The binder covered a surface of methylmalonyl-CoA epimerase from Actinomycetota made mostly of loops: the N-terminal tail and a neighboring patch where basic side chains lay among hydrophobic ones. The binder was a 93-residue miniprotein. All structures and changes in binding described here were computed, and none was measured.

Target sequence: MPALPHKIEGTFVSELAEYLIQLDHVGIAVSDLNTAIEFYQGTLGMVPIHQEENLEQQVVEVMLQPPGGGALIQLLAPLTSESEIAKFLDRNGVGVQQIAYRVSDVTAACAAARAAGIRVIYPNAKRGTNDSLINFLHPKDCGGVLIELVQVN

Starting binder: SNYHTIPLEDDDYYLRVYLEDDDGDFFDEDDVLVTAYHFDKDGDEDEPVKVANGMLFEDNGKYYLTVGGDLYEFEDEDAYEETVEEIKEAAAQ

Computed backbone of the complex, before any changes:
């Protein structure tokens, strides 16, 4: 008989909405990062402002700033076939993969999401772009959309 | 039966979990999505006290169950894999 799982979270928390600050970015999965940058920069006039490899998530990402400001475009290319981006591309092709909301406290926001019945992908926050802290809400509980919660540095 | 029973060490409940229909893996095909019916350990076997969405998953070599507002950790990979296999076997019946 395997050992029983033991509880590590389950406290009462505030409403999830209290932690939401603003739309941070839209993440787009692409198979060829350079080709995508040429389109978003060359045709749509966006400016690449940051590029980073995330070895934990096994992605390469580029943050693009639209001409008028506002939320960023994040281009996501897989580093390996084990990346969630590679899996997304295999199932859906190139496309919008996530919407990211900036939050004041990702740990508390995730606890609030769990209390609201939303499945949170990771038990603890992961490192995101520019040393941010991130987690994700499962798309099956969010109308089919993968929602990232991001606490900026 | 098409469910698997999970006793919970640190809670007044035990769970009957049903594997959710796989209409496509949205994020990670290794995640195991379940519907979990909560039963009081001292209560009537025919009357669940609540139902919630749940997920069994691995992260950084640790193994977890999230259900409702709660998060649980399995002792090790063997405990996790045995539970997942039992859930899948129950669903195939």
């Amino acid at each position: 008989m395997p050992a029983l799982p033991h509880k590590i979270e389950g406290t009462f928390v505030s409403e999830l909405a209290e932690y939401l600050i603003q739309l941070d970015h839209v993440g787009i999965a692409v198979s060829d990062l350079n080709t995508a940058i040429e389109f978003y920069q060359g045709t749509l006039g966006m400016v690449p402002i940051h590029q980073e490899e995330n070895l934990e998530q096994q992605v390469v990402e580029v943050m693009l700033q639209p001409p008028g400001g506002g939320a960023l475009i994040q281009l996501l290319a897989p580093l390996t076939s084990e990346s969630e981006i590679a899996k997304f591309l295999d199932r859906n092709g190139v496309g919008v993969q996530q919407i990211a909301y900036r939050v004041s406290d990702v740990t508390a926001a995730c606890a609030a999401a769990r209390a609201a019945g939303i499945r949170v992908i990771y038990p603890n926050a992961k490192r995101g772009t520019n040393d941010s802290l991130i987690n994700f809400l499962h798309p099956k509980d969010c109308g089919g959309v993968l929602i990232e919660l991001v606490q900026v540095n | 039966s098409n469910y698997h029973t999970i006793p919970l060490e640190d809670d007044d409940y035990y769970l009957r979990v049903y594997l959710e229909d796989d209409d496509g893996d949205f994020f990670d095909e290794d995640d195991v999505l379940v519907t979990a019916y909560h039963f009081d350990k001292d209560g009537d076997e025919d009357e669940p006290v609540k139902v919630a969405n749940g997920m069994l998953f691995e992260d950084n070599g640790k193994y977890y169950l999230t259900v409702g507002g709660d998060l649980y950790e399995f002792e090790d990979e063997d405990a996790y894999e045995e539970t997942v296999e039992e859930i899948k076997e129950a669903a195939a019946q």

Each variant was made from the best design so far, called the template, and compared with it. Substitutions always refer to the binder.

## Variant 1: p.Pro7Glu

The p.Pro7Glu variant was predicted to engage the target about as strongly as the template did. Proline and glutamate both rested against target Leu4 from this loop position, although binder Glu82 lost touch with target Pro2. The proline ring appeared dispensable, but the template stayed unchanged.

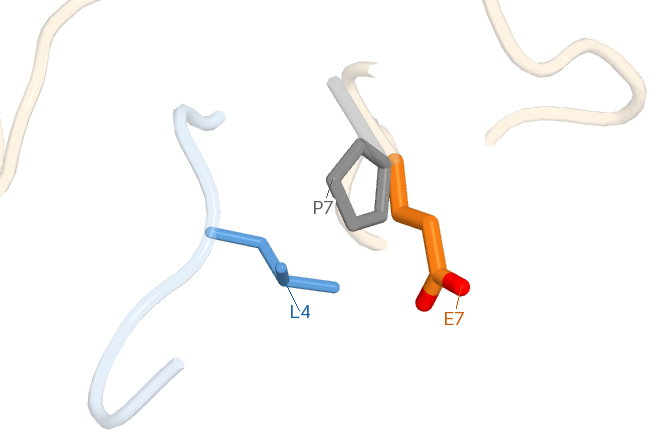
Binder p.Pro7Glu beside target Leu4, with the old side chain gray, the new one orange and target residues blue. These views use one predicted model apiece and draw its polar contacts as dashes; the text counts only contacts that most of the models share.

## Variant 2: p.Phe26His + p.Tyr72Phe

Checked in silico, p.Phe26His + p.Tyr72Phe looked like an upgrade. In a binder loop, Phe26 had leaned on target Pro139, whereas His26 lay against target Arg91 and made a backbone hydrogen bond with it. Strand residue Phe72 kept the tyrosine's contacts with target Pro5, His6 and Lys7, so the hydroxyl seemed unnecessary. Neither substitution was tested alone, and both entered the template.

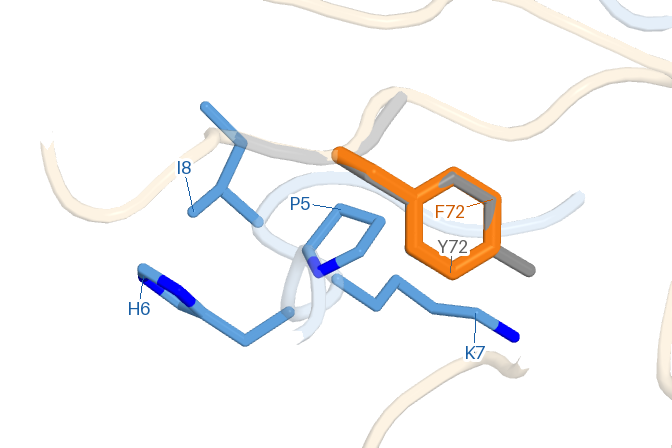
Binder p.Tyr72Phe with target Pro5, His6, Lys7 and Ile8.

## Variant 3: p.Asp59Ser + p.Glu75Ser

The pair p.Asp59Ser + p.Glu75Ser likely made the binder far looser. Strand residue Asp59 had touched target Pro123 and formed a salt bridge with Lys126, while loop residue Glu75 had met target Ala3. No reliable bound structure emerged. Losing the charge pairing was a plausible but unproven cause, and the template was retained.

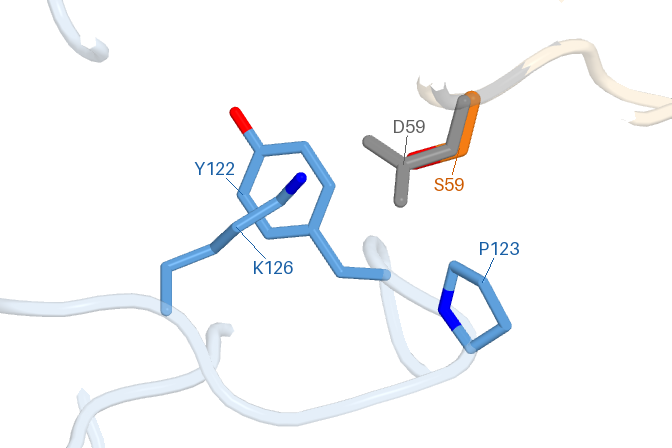
Binder p.Asp59Ser with target Tyr122, Pro123 and Lys126.

## Variant 4: p.Thr66Gln

The p.Thr66Gln variant engaged the target more strongly than the template in the prediction. From its strand, threonine had only grazed target Arg114 and Arg119. Glutamine lay against both and hydrogen-bonded to Arg114 and the Val120 backbone, suggesting that a longer polar side chain bridged a gap. Binder Asn53 also gained a hydrogen bond to the target's Gly117 backbone, while binder Asp11 lost its salt bridge to target Lys7. Gln66 was carried forward.

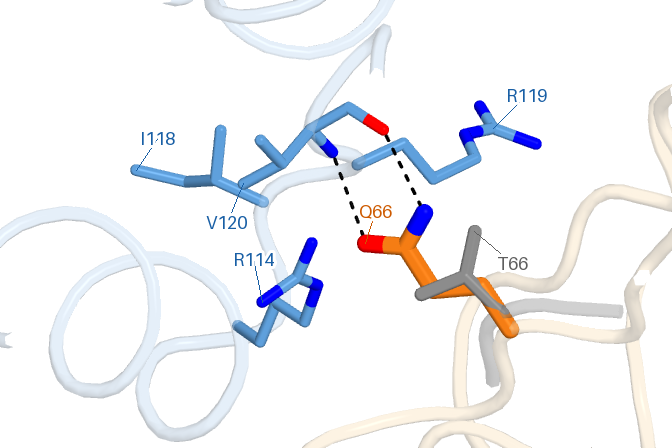
Binder p.Thr66Gln with target Arg114, Ile118, Arg119 and Val120.

## Variant 5: p.Asp25Phe + p.Leu33Asp

In the model, p.Asp25Phe + p.Leu33Asp looked like a large downgrade. Loop residue Phe25 kept the contact with target Lys140 and added Gly144. Strand residue Leu33 had nestled against target Arg119, His138 and Lys140; aspartate formed salt bridges with the arginine and lysine and hydrogen-bonded to the histidine. Binder Met55 and Asn53, however, lost contacts with target Arg119 and Gly117, respectively. Stripping water from a carboxylate may have cost more than the salt bridges repaid, though Phe25 could also have been responsible. Neither was kept.

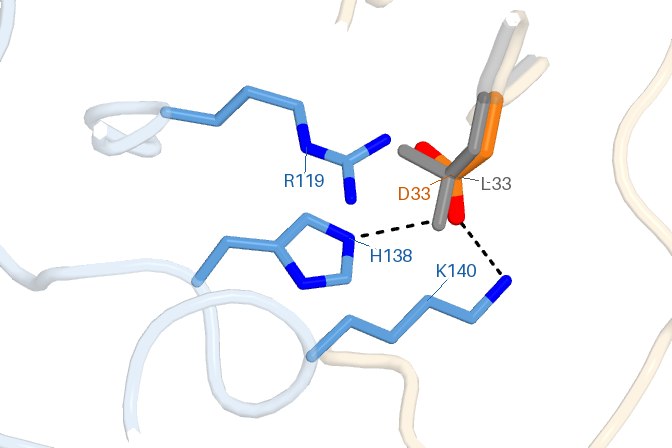
Binder p.Leu33Asp with target Arg119, His138 and Lys140.

## Variant 6: p.Gly54Phe + p.Leu71Val

With p.Gly54Phe + p.Leu71Val, the binder was expected to be much looser. Both positions lay in strands. Gly54 had made a backbone hydrogen bond with target Arg119. Leu71 had paired backbone to backbone with target Ile8 and Glu9 while touching Ile8 and Pro123. The variant could not be placed with confidence, so crowding by phenylalanine and valine's shorter reach remained guesses. The template stood.

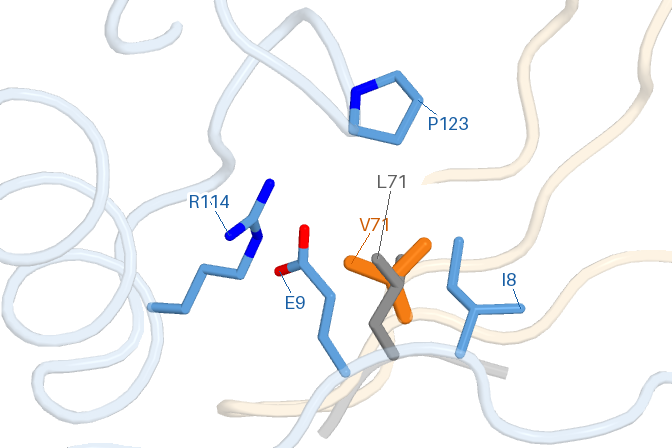
Binder p.Leu71Val with target Ile8, Glu9, Arg114 and Pro123.

## Variant 7: p.Asp23Arg + p.Gln66Tyr

The p.Asp23Arg + p.Gln66Tyr variant was predicted to engage the target far less strongly than the template, and it yielded no trustworthy complex. Arginine put a positive charge in the loop that had touched target Lys140, and tyrosine replaced the amide that had bonded to target Arg114 and Val120. Repulsion or a poorly fitting ring could have been the cause. Both were dropped.

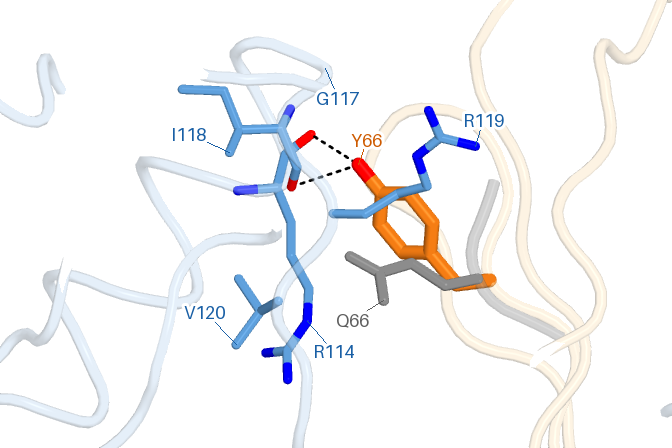
Binder p.Gln66Tyr with target Arg114, Gly117, Ile118, Arg119 and Val120.

## Variant 8: p.Pro7Glu + p.Glu73Trp

Assessed computationally, p.Pro7Glu + p.Glu73Trp looked like an improvement. Glu7 again touched target Leu4. Strand residue Trp73 kept the backbone pairing with target His6 and the contacts with His6 and Ile8, but gave up glutamate's additional hydrogen bond to His6. Because p.Pro7Glu alone had been neutral on an earlier template, tryptophan was the likelier contributor, perhaps by covering these residues more fully. Both joined the template.

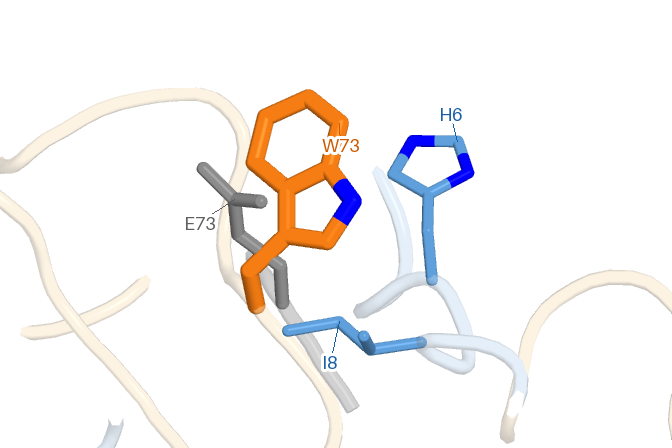
Binder p.Glu73Trp with target His6 and Ile8.

## Variant 9: p.Glu9Leu + p.Asp59Glu

The combination p.Glu9Leu + p.Asp59Glu likely made the binder looser. Loop residue Leu9 preserved the contacts with target Leu4 and His6 and the backbone bond to Pro5. Glu59 retained the salt bridge to target Lys126 and the Pro123 contact, and also reached Tyr122. These contacts did not explain the decline, and the pair was set aside.

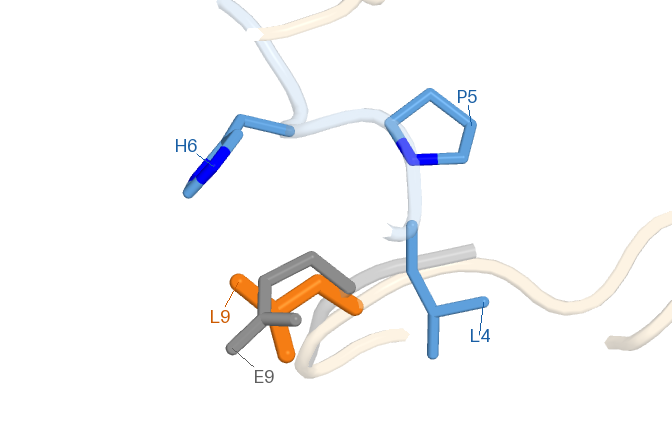
Binder p.Glu9Leu with target Leu4, Pro5 and His6.

## Variant 10: p.Asp23Tyr

The p.Asp23Tyr variant was modelled as engaging the target about as strongly as the template. Aspartate had touched only target Lys140, while tyrosine also spread over His138 and Pro139, and neighboring binder residues gained contacts. A broader footprint brought no evident benefit, so Asp23 stayed.

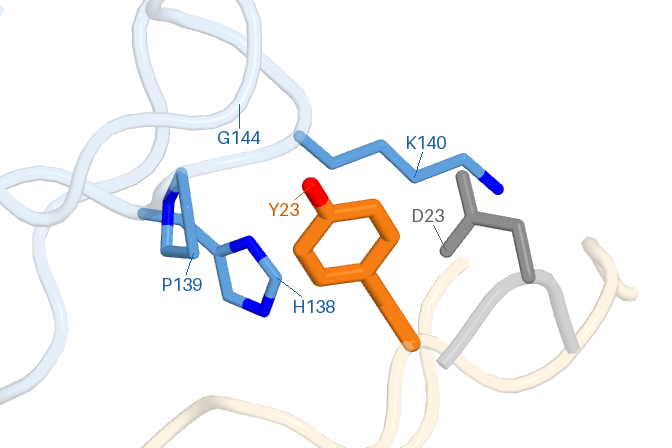
Binder p.Asp23Tyr with target His138, Pro139, Lys140 and Gly144, the old binder overlaid on the new pose.

## Variant 11: p.His4Tyr + p.Asp23Tyr

Checked in silico, p.His4Tyr + p.Asp23Tyr looked like a wash. Position 4, in the binder's first strand, made no lasting target contact with either side chain, and Tyr23 repeated its earlier contacts. Gains along the target's tail came with the loss of binder Phe72's contact with target Pro5. The template was unchanged.

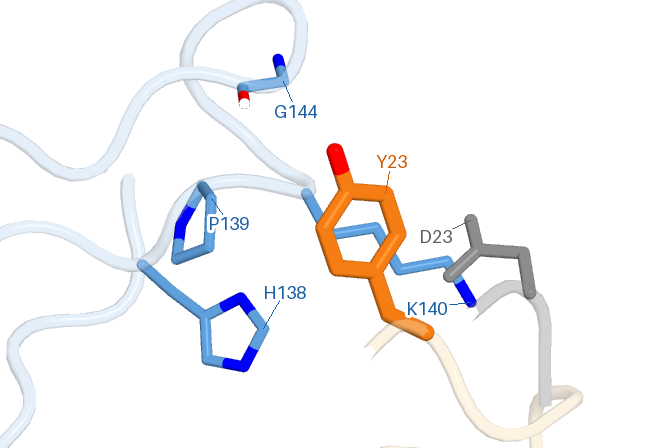
Binder p.Asp23Tyr with target His138, Pro139, Lys140 and Gly144, the old binder superimposed on this variant's pose.

## Variant 12: p.Glu9Tyr + p.Asp59Gln

Together, p.Glu9Tyr + p.Asp59Gln likely loosened the binder greatly. Tyr9 kept glutamate's contacts with the target's tail. Gln59 touched target Tyr122 and Pro123 but could not form the Lys126 salt bridge. The steeper decline than with Glu59 suggested that the charge mattered, although position 9 had changed in both variants. Neither substitution was adopted.

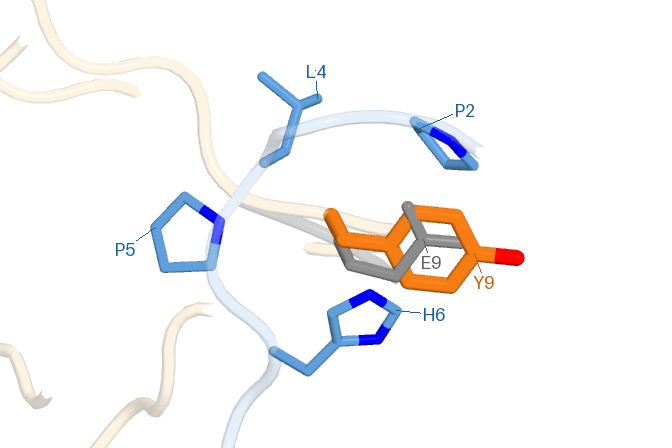
Binder p.Glu9Tyr with target Pro2, Leu4, Pro5 and His6.

## Variant 13: p.Ala79Glu

The p.Ala79Glu variant had about the same predicted affinity as the template. From the binder's helix, alanine had scarcely reached target Pro2 and Ala3, whereas glutamate settled against Pro2. The tip of the tail, possibly mobile, seemed to offer little, and Ala79 remained.

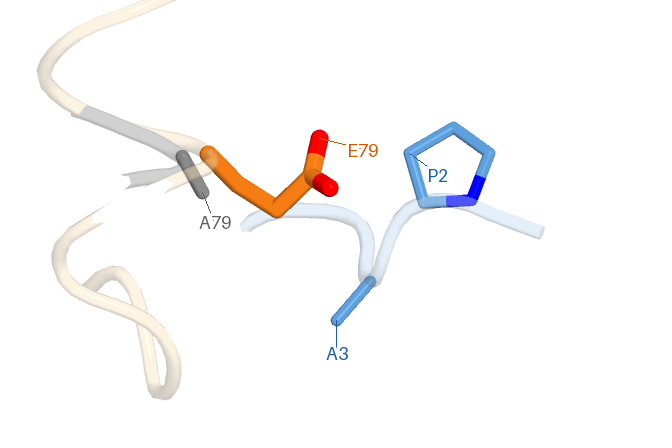
Binder p.Ala79Glu with target Pro2 and Ala3.

## Variant 14: p.Gln66Ser + p.Glu75Tyr

By computation, p.Gln66Ser + p.Glu75Tyr looked like a major downgrade. Serine held none of glutamine's contacts with target Arg114, Arg119 and Val120, while position 75 shifted from target Ala3 to Met1. The result fitted the earlier lesson about reach at position 66, though Tyr75 may have contributed. The template was kept.

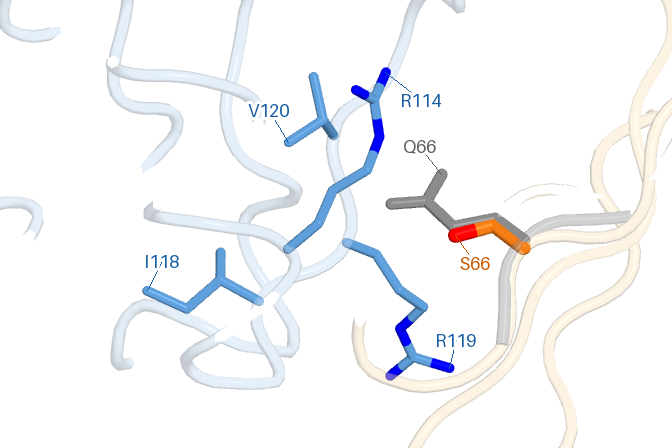
Binder p.Gln66Ser with target Arg114, Ile118, Arg119 and Val120.

## Variant 15: p.Asp25Glu + p.Phe27Leu

The loop substitutions p.Asp25Glu + p.Phe27Leu likely made the binder far looser. Phe27 had spanned target Glu84, Ile121, Tyr122 and Leu146, but leucine reached only Ile121. Glu25 left target Lys140 and merely brushed His138. A poorly filled hydrophobic patch, the lost lysine contact or both could have explained the result. Neither was retained.

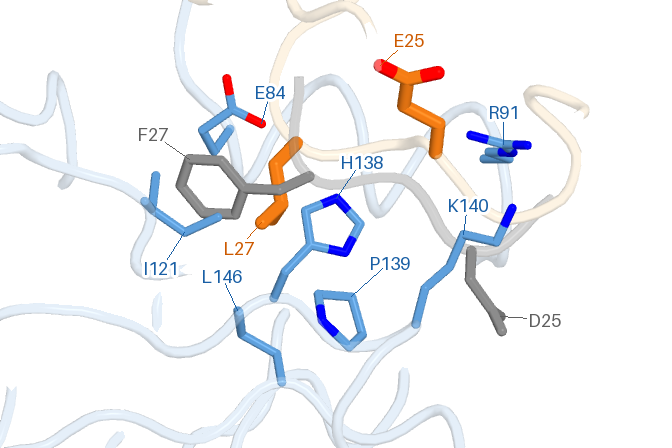
Binder p.Phe27Leu and p.Asp25Glu with target Glu84, Arg91, Ile121, His138, Pro139, Lys140 and Leu146.

## What the target wanted

The best design was variant 8, carrying p.Pro7Glu + p.Phe26His + p.Thr66Gln + p.Tyr72Phe + p.Glu73Trp. It was predicted to bind far better than the starting design, with a confidently modelled interface.

Final binder: SNYHTIELEDDDYYLRVYLEDDDGDHFDEDDVLVTAYHFDKDGDEDEPVKVANGMLFEDNGKYYLQVGGDLFWFEDEDAYEETVEEIKEAAAQ

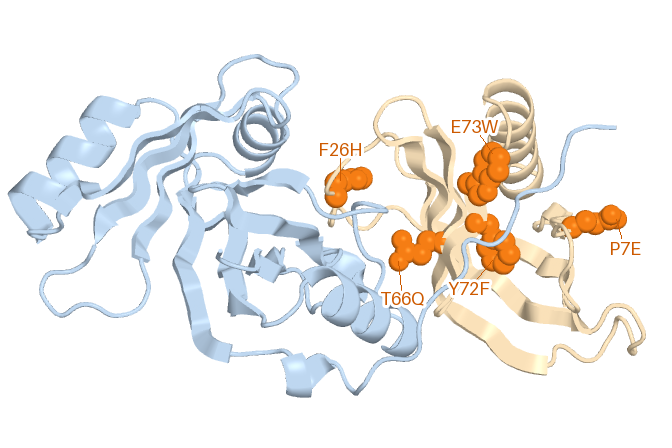
The final complex, with the target pale blue, the binder pale orange and side chains that differ from the start as orange spheres.

The predictions favored a binder strand paired with the target's tail, carrying Leu71 and aromatic rings at 72 and 73. They most directly supported a long polar side chain, glutamine, at binder position 66, reaching target Arg114 and the Val120 backbone. Evidence from paired substitutions also favored binder Phe27 over target Ile121 and Leu146, His26 near target Arg91, Leu33 and Gly54 beside target Arg119, and Asp59 opposite target Lys126.

Added bulk at binder positions 4, 23 and 79 brought no predicted gain. The predictions argued against shrinking residues 27, 66 or 71, enlarging Gly54, neutralizing Asp59, charging position 33, or placing arginine near target Lys140, although each of these warnings came from a variant with a second substitution.